# Nanobody mutations against a bacterial HicB family protein

Target, HicB family protein: MSNILEYKGYQASVEYSAEDGVLFGKILHIPSLILFEAENAADIVSAFHKAVDDYLEYCDKKGLQPNKAFSGTLNVRIGPERHRKIAVYATKNGLSLNEAICGIIDALGTKRLFVAGDSRGC

Starting nanobody (VHH): EVQLQASGGGFVQPGGSLRLSCAASGYTLSRYTIGWFRQAPGKEREFVSAILKGKSGITYYADSVKGRFTISRDNSKNTVYLQMNSLRAEDTATYYCAPFGKSGFVPTDDDDDYWGQGTQVTVSS

Here is the predicted structure of the unmutated complex.
């Protein structure tokens, strides 16, 4: 079974090694490999927090920008129909394509995606 | 702290294979999580693969090499290997092996004492 932990904007998975009798984990969604381990559940969260804190301290001392779990950049294949739809929407609203996509993504958190009438168009 | 020596590089055609070796004197490698890293000219050093310390030998791979590279450890020879199959031009780099430290990650800085010389892998058509 895997557990997902979260701390300071980082997520980590945890797994168990029966052969070595340890819980071990890694930080997810970054290109660097950052590992932590503990012998029990009480200690694995502290080990995760320390791994993140040590990484951030290292980056700060070296003047490096820490890797972020989500860079804000992604590549998707949405097909020509959806591409036209979002391009037309962006043009009609005076937005760049990037701004239009960001606005639609932000709307996913509103729970008002099912609209009987748009206040602007109804 | 622990200094490791990578070897086994060379020239190979795309689709070819190479096996790299990582050895240390005076240290038992199975007591350390060992990683392979690579650096192409003008680029930052990047993670390739790692094998966890201890008996389990659990392995990690960068997405770009999964299914093509295999890391392994032979305790009788105190050596960690990286078997590289289906090589591509983008795999061209100097390859290094290094132990993971107390912090659970390996610094990306250029520190010649830490990284050593590495071994060159060149994949060309």
């Amino acid at each position: 079974m895997s557990n997902i932990l979260e701390y300071k904007g980082y997520q980590a998975s945890v797994e168990y090694s029966a052969e070595d009798g340890v819980l071990f984990g890694k930080i997810l969604h970054i290109p660097s490999l950052i590992l932590f381990e503990a012998e029990n559940a009480a200690d694995i969260v502290s080990a995760f927090h320390k791994a993140v804190d040590d990484y951030l301290e290292y980056c700060d001392k070296k003047g490096l920008q820490p890797n972020k779990a989500f860079s804000g950049t992604l590549n998707v294949r949405i097909g020509p129909e959806r591409h036209r739809k979002i391009a037309v929407y962006a043009t009609k609203n005076g937005l760049s394509l990037n701004e239009a996509i960001c606005g639609i993504i932000d709307a996913l958190g509103t729970k008002r995606l099912f609209v009987a009438g748009d206040s602007r168009g109804c | 702290e622990v200094q490791l020596q990578a070897s086994g590089g060379g020239f190979v055609q795309p689709g070819g294979s190479l096996r790299l070796s990582c050895a240390a004197s005076g240290y038992t490698l199975s007591r350390y999580t060992i990683g392979w890293f690579r650096q192409a000219p003008g680029k930052e050093r990047e993670f390739v693969s790692a094998i966890l310390k201890g008996k389990s030998g659990i392995t990690y791979y960068a997405d770009s090499v999964k299914g093509r590279f295999t890391i392994s450890r032979d305790n009788s020879k105190n050596t960690v290997y990286l078997q590289m199959n289906s090589l591509r031009a983008e795999d061209t780099a100097t390859y290094y092996c290094a132990p993971f430290g107390k912090s659970g990650f390996v610094p990306t800085d250029d520190d010649d004492d830490y990284w050593g010389q590495g071994t060159q892998v060149t994949v060309s058509s």

The site on the target included a strand surface with hydrophobic F24, I34 and L35 beside loop residue L33, the acidic residues E19, D20 and E37, and a helical stretch bearing Y55, Y58 and K62. Numbering is sequential along each chain and follows no antibody scheme.

All structures and binding changes here were computational predictions, not experimental observations. Each variant added a nanobody mutation to the incumbent, the best design at that point.

## K55N

In CDR2, K55 rested against target E19 and hydrogen-bonded through its backbone to target D20. At a quick pass, K55N seemed neutral for predicted binding. Asparagine kept the backbone bond, although the E19 contact and a hydrogen bond from binder S56 to D20 disappeared. The starting design remained the incumbent.

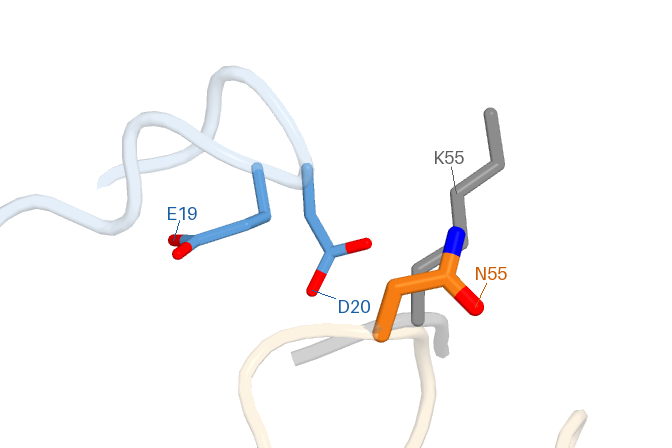
K55N beside target E19 and D20, with the old side chain gray, the new one orange and target residues blue. These views use one predicted model apiece and draw its polar contacts as dashes; a bond that most other predictions lack is treated as absent in the text.

## K55A

The same lysine, next to target E19 and D20, was shortened to alanine. This variant matched the incumbent in modelled binding and was not kept. Alanine retained both contacts, which, together with K55N, suggested that lysine's length and charge contributed little.

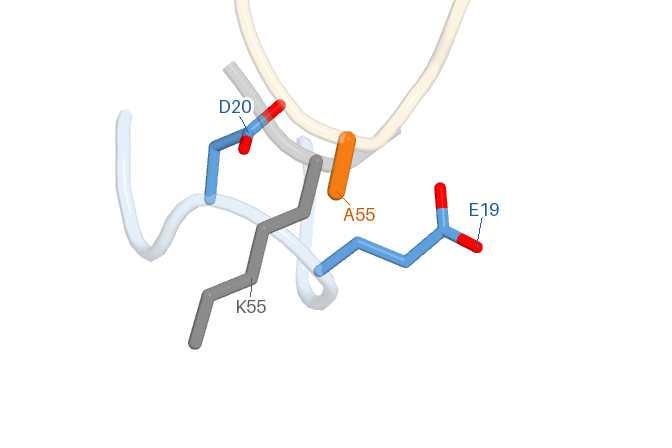
K55A beside target E19 and D20.

## S56K

S56 in CDR2 hydrogen-bonded to target D20 through both backbone and side chain. With lysine there, predicted affinity fell sharply. No reliable bound structure emerged, so the cause was uncertain. A small hydroxyl may have fitted against D20 where a long side chain could not, despite its complementary charge.

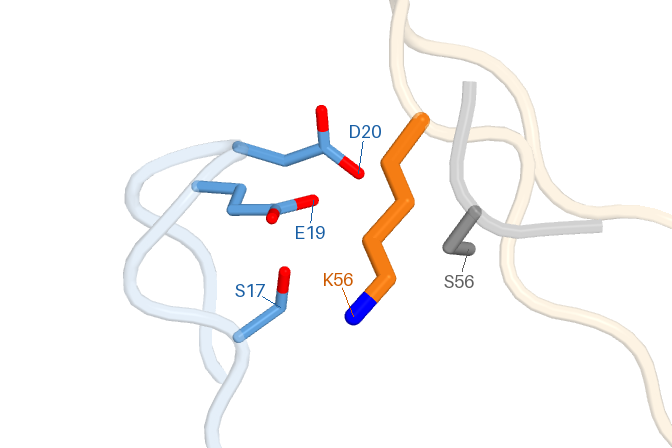
S56K with target S17, E19 and D20.

## F100Y

F100 in CDR3 lay against target L33 and L35. Mutation to tyrosine was predicted to help binding, and this variant became the incumbent. The ring kept both leucine contacts, while the added hydroxyl hydrogen-bonded to the backbone of L33. The gain probably came from adding a polar bond without sacrificing hydrophobic packing.

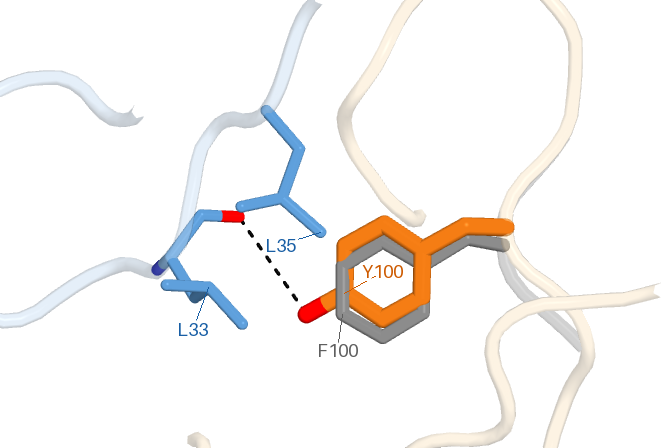
F100Y with target L33 and L35.

## D110Y

D110 in CDR3 only grazed target Y58. The nanobody carrying D110Y equalled the incumbent in computed binding and was set aside. Tyrosine made equally little contact, suggesting that the position was too peripheral for a larger side chain to help.

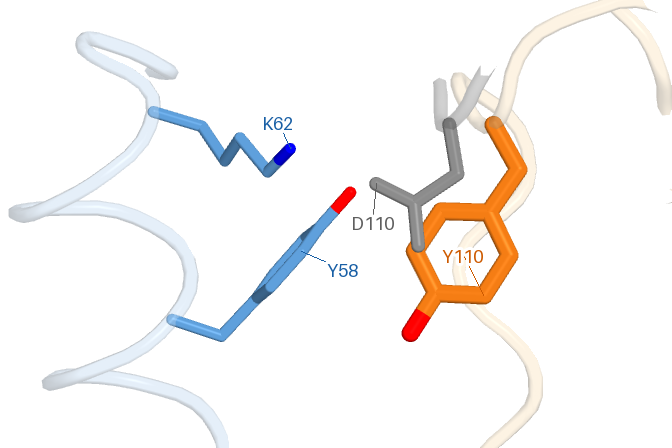
D110Y with target Y58 and K62.

## I58L

Binder I58 in CDR2 packed against target F24. For the I58L variant, predicted affinity fell. Leucine lost F24 and merely brushed target E15. Since the two side chains are equal in size, isoleucine's branching near the backbone was probably what suited it to the ring.

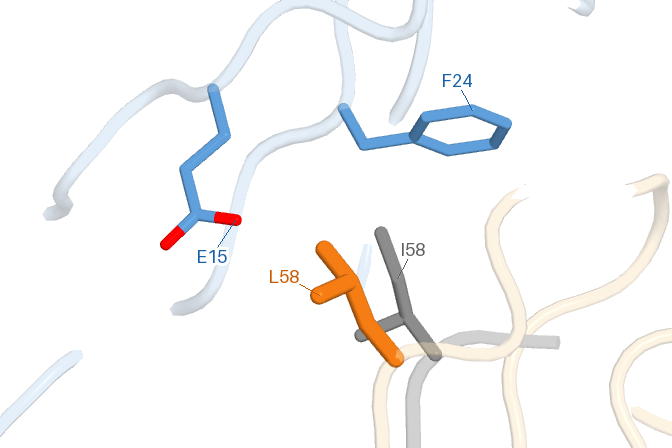
I58L with target E15 and F24.

## A50Y

A50 in CDR2 made only marginal contact with target L33. Tyrosine here was predicted to hurt binding severely. The variant could not be placed on the target with confidence, leaving no contacts to interpret. One possibility was that the space around alanine was too tight for an aromatic ring.

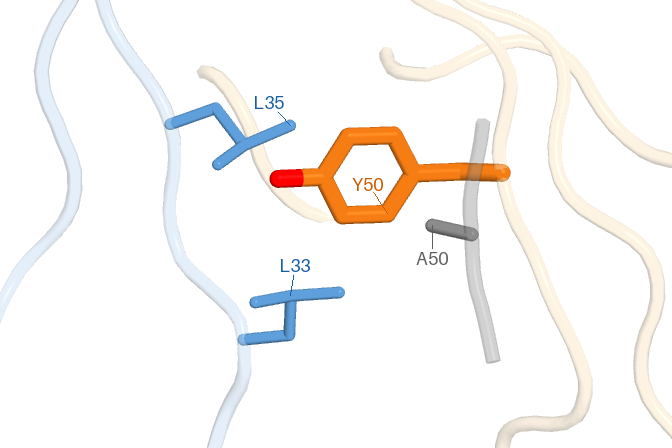
A50Y with target L33 and L35.

## P107Y

P107 in CDR3 sat against Y58 on the target's helix. The nanobody carrying P107Y underperformed the incumbent in modelled binding. Tyrosine still met Y58, so the contacts did not explain the loss. Proline's restricted backbone may have helped shape the loop.

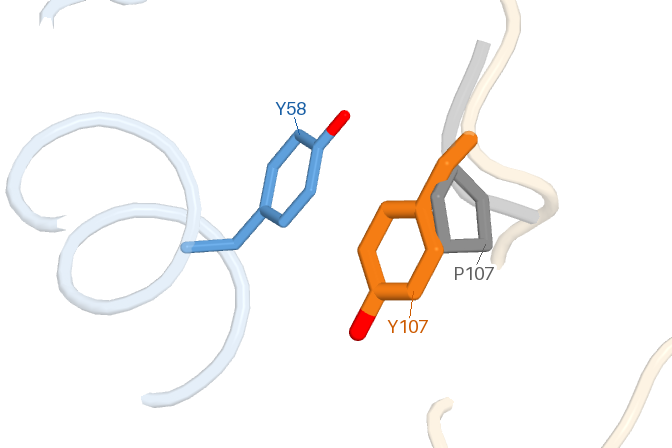
P107Y beside target Y58.

## L52R

L52 in CDR2 made a hydrophobic contact with target F24. For the L52R variant, predicted affinity rose, and it became the incumbent, with F100Y carried along. Arginine still lay against F24 and added salt bridges to target D20 and E37. Its long side chain apparently replaced leucine's packing while bringing a positive charge within reach of both acids.

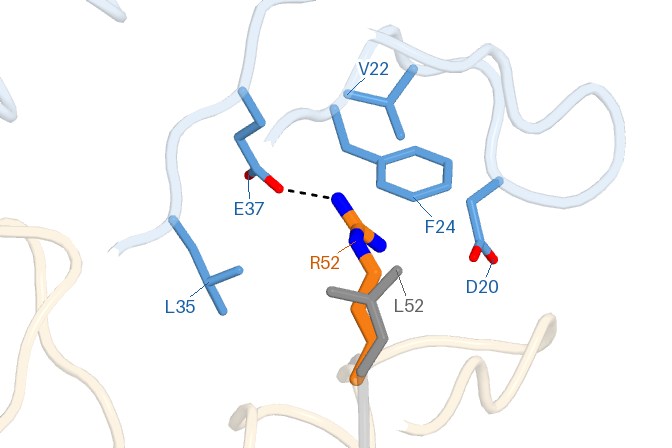
L52R with target D20, V22, F24, L35 and E37.

## F105H

F105 in CDR3 nestled against target I34, D54, Y55 and Y58, between strand and helix. F105H looked neutral in the prediction and was not adopted. Histidine kept all but the D54 contact, suggesting that a smaller, more polar ring could do much the same job.

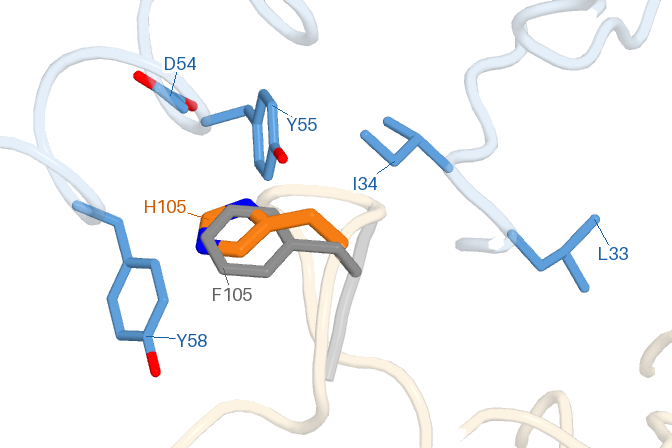
F105H with target L33, I34, D54, Y55 and Y58.

## K53R

K53 in CDR2 formed a salt bridge with target E37. The arginine variant was on a par with the incumbent in computed binding, so lysine stayed. The bridge persisted, and binder T108 and D109 gained backbone hydrogen bonds to target Y58 without evident benefit. Either positive side chain seemed adequate for E37.

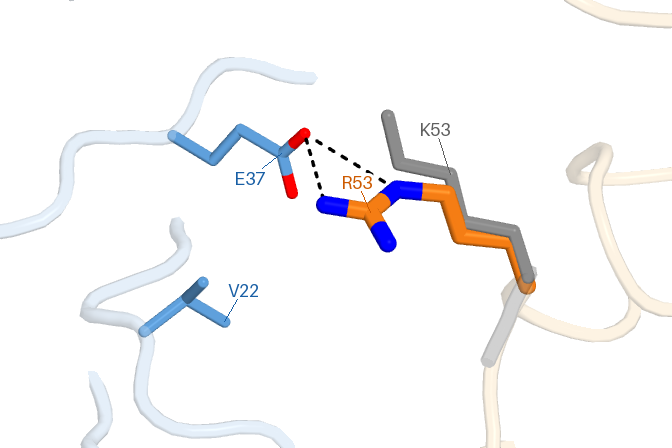
K53R with target V22 and E37.

## V106F

V106 in CDR3 had no consistent contact with the target. With phenylalanine in its place, predicted affinity dropped. The new ring reached target S32, Y55 and Y58, but binder Y100 lost its packing against target L35, P107 came away from target Y58, and D109 lost its hydrogen bond to that tyrosine. The added bulk probably displaced better interactions than it supplied.

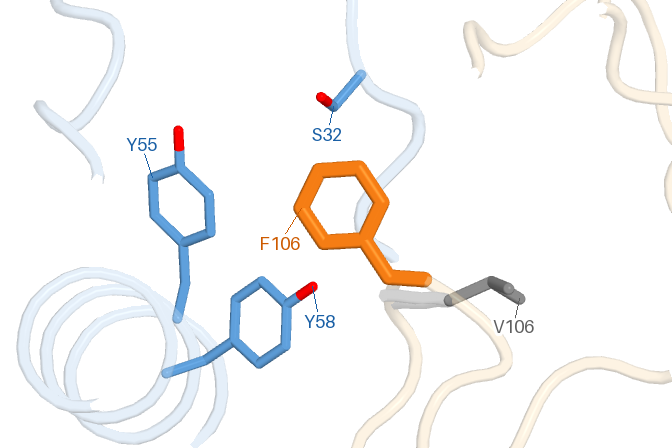
V106F with target S32, Y55 and Y58.

## G54D

Binder G54 in CDR2 lay just within reach of target D20. G54D appeared to leave modelled binding unchanged and was not retained. The aspartate put a negative charge close to D20, which would ordinarily be unfavorable. The contacts did not show why this was tolerated.

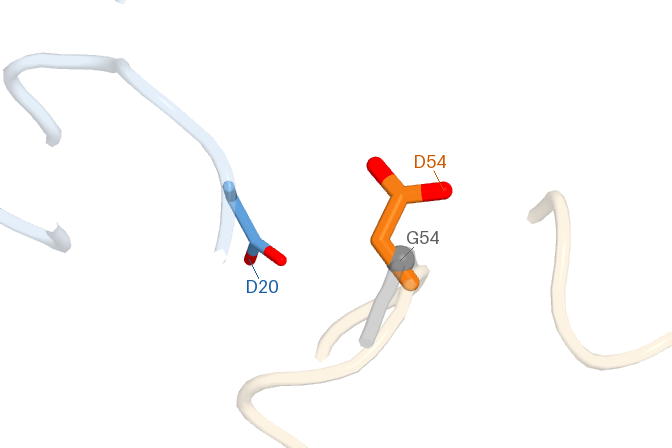
G54D beside target D20.

## F105N

Binder F105, whose ring touched target I34, D54, Y55 and Y58, was next changed to asparagine. This variant trailed the incumbent in predicted binding. Asparagine only skimmed target I34, L35 and A51. Binder P107 also lost its packing against target Y58, and D109 lost its bonds to target Y58 and K62. Given that histidine was tolerated, a flat ring at position 105 probably helped seat CDR3 against the helix.

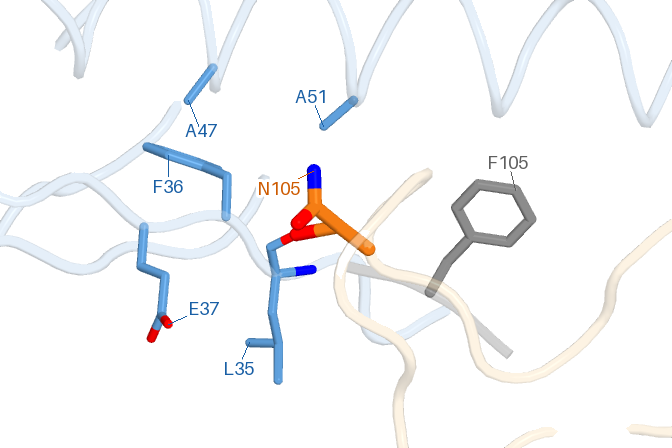
F105N, with the old binder superimposed on the new pose, and target L35, F36, E37, A47 and A51.

## G104L

G104 in CDR3 shared a backbone-to-backbone hydrogen bond with target L35. Computed affinity declined for the G104L variant. Leucine kept the bond and added packing against target L35 and F36, so the contacts did not account for the result. Glycine may have allowed a backbone shape that was costly for leucine.

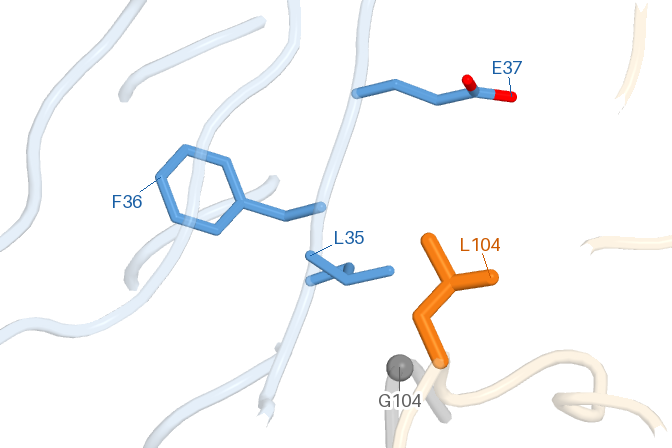
G104L with target L35, F36 and E37.

## T33N

Binder T33 in CDR1 made slight contact with target L35. T33N was predicted to make little difference to binding, and the incumbent stood. Asparagine packed against L35, and binder T108 and D109 gained backbone hydrogen bonds to target Y58. However, binder R52 lost its salt bridge to target D20, and Y100 lost its hydrogen bond to target L33. These gains and losses may have cancelled.

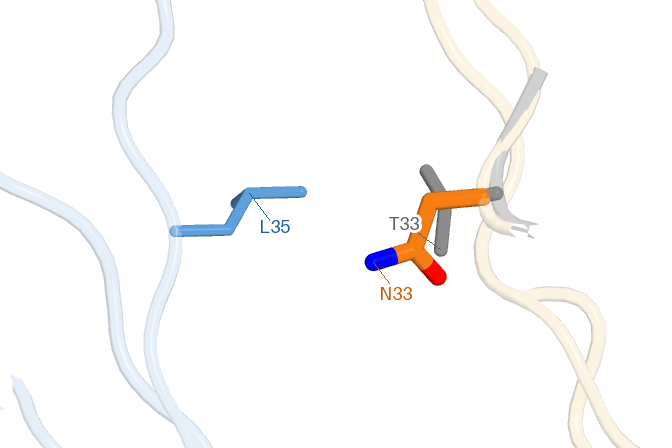
T33N beside target L35.

## Final design: L52R and F100Y

The best design overall: EVQLQASGGGFVQPGGSLRLSCAASGYTLSRYTIGWFRQAPGKEREFVSAIRKGKSGITYYADSVKGRFTISRDNSKNTVYLQMNSLRAEDTATYYCAPYGKSGFVPTDDDDDYWGQGTQVTVSS

With L52R and F100Y as its only mutations, this nanobody was predicted to bind far better than the starting design. Confidence in its modelled interface was moderate.

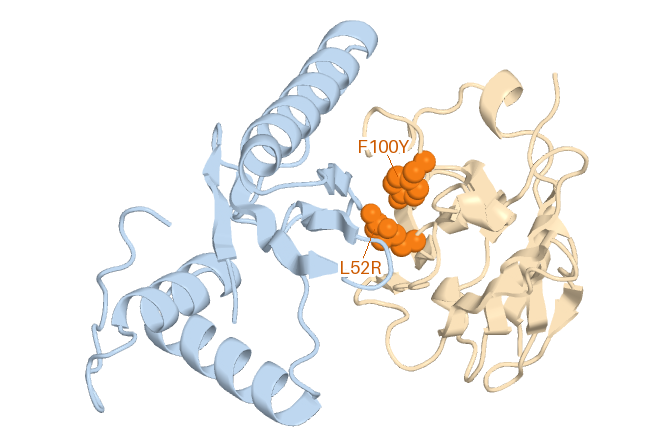
The final complex, with the target pale blue, the nanobody pale orange and the L52R and F100Y side chains as orange spheres.

## What the predictions favored

Near the target's acidic residues, the predictions favored well-placed positive charge: arginine at binder position 52, reaching D20 and E37 while covering F24, and lysine or arginine at 53 for E37. Serine suited position 56, next to target D20, whereas position 55 tolerated both replacements tried.

On the hydrophobic strand surface, binder I58 suited target F24, and framework residues F47 and Y60, never varied, covered target L33. Tyrosine was preferred at binder position 100, where it combined leucine packing with a bond to the target's backbone. The rest of CDR3 fared best with glycine at 104, a ring such as phenylalanine or histidine at 105, and proline at 107. Binder D109, also unvaried, linked the loop to target Y58 and K62.

The predictions argued most strongly against tyrosine at binder position 50 and lysine at 56. They also disfavored leucine at 58 or 104, asparagine at 105, and the aromatic replacements at 106 and 107. Extra contacts alone did not ensure better predicted binding. Both retained mutations preserved existing packing and added a polar interaction with a nearby partner on the target.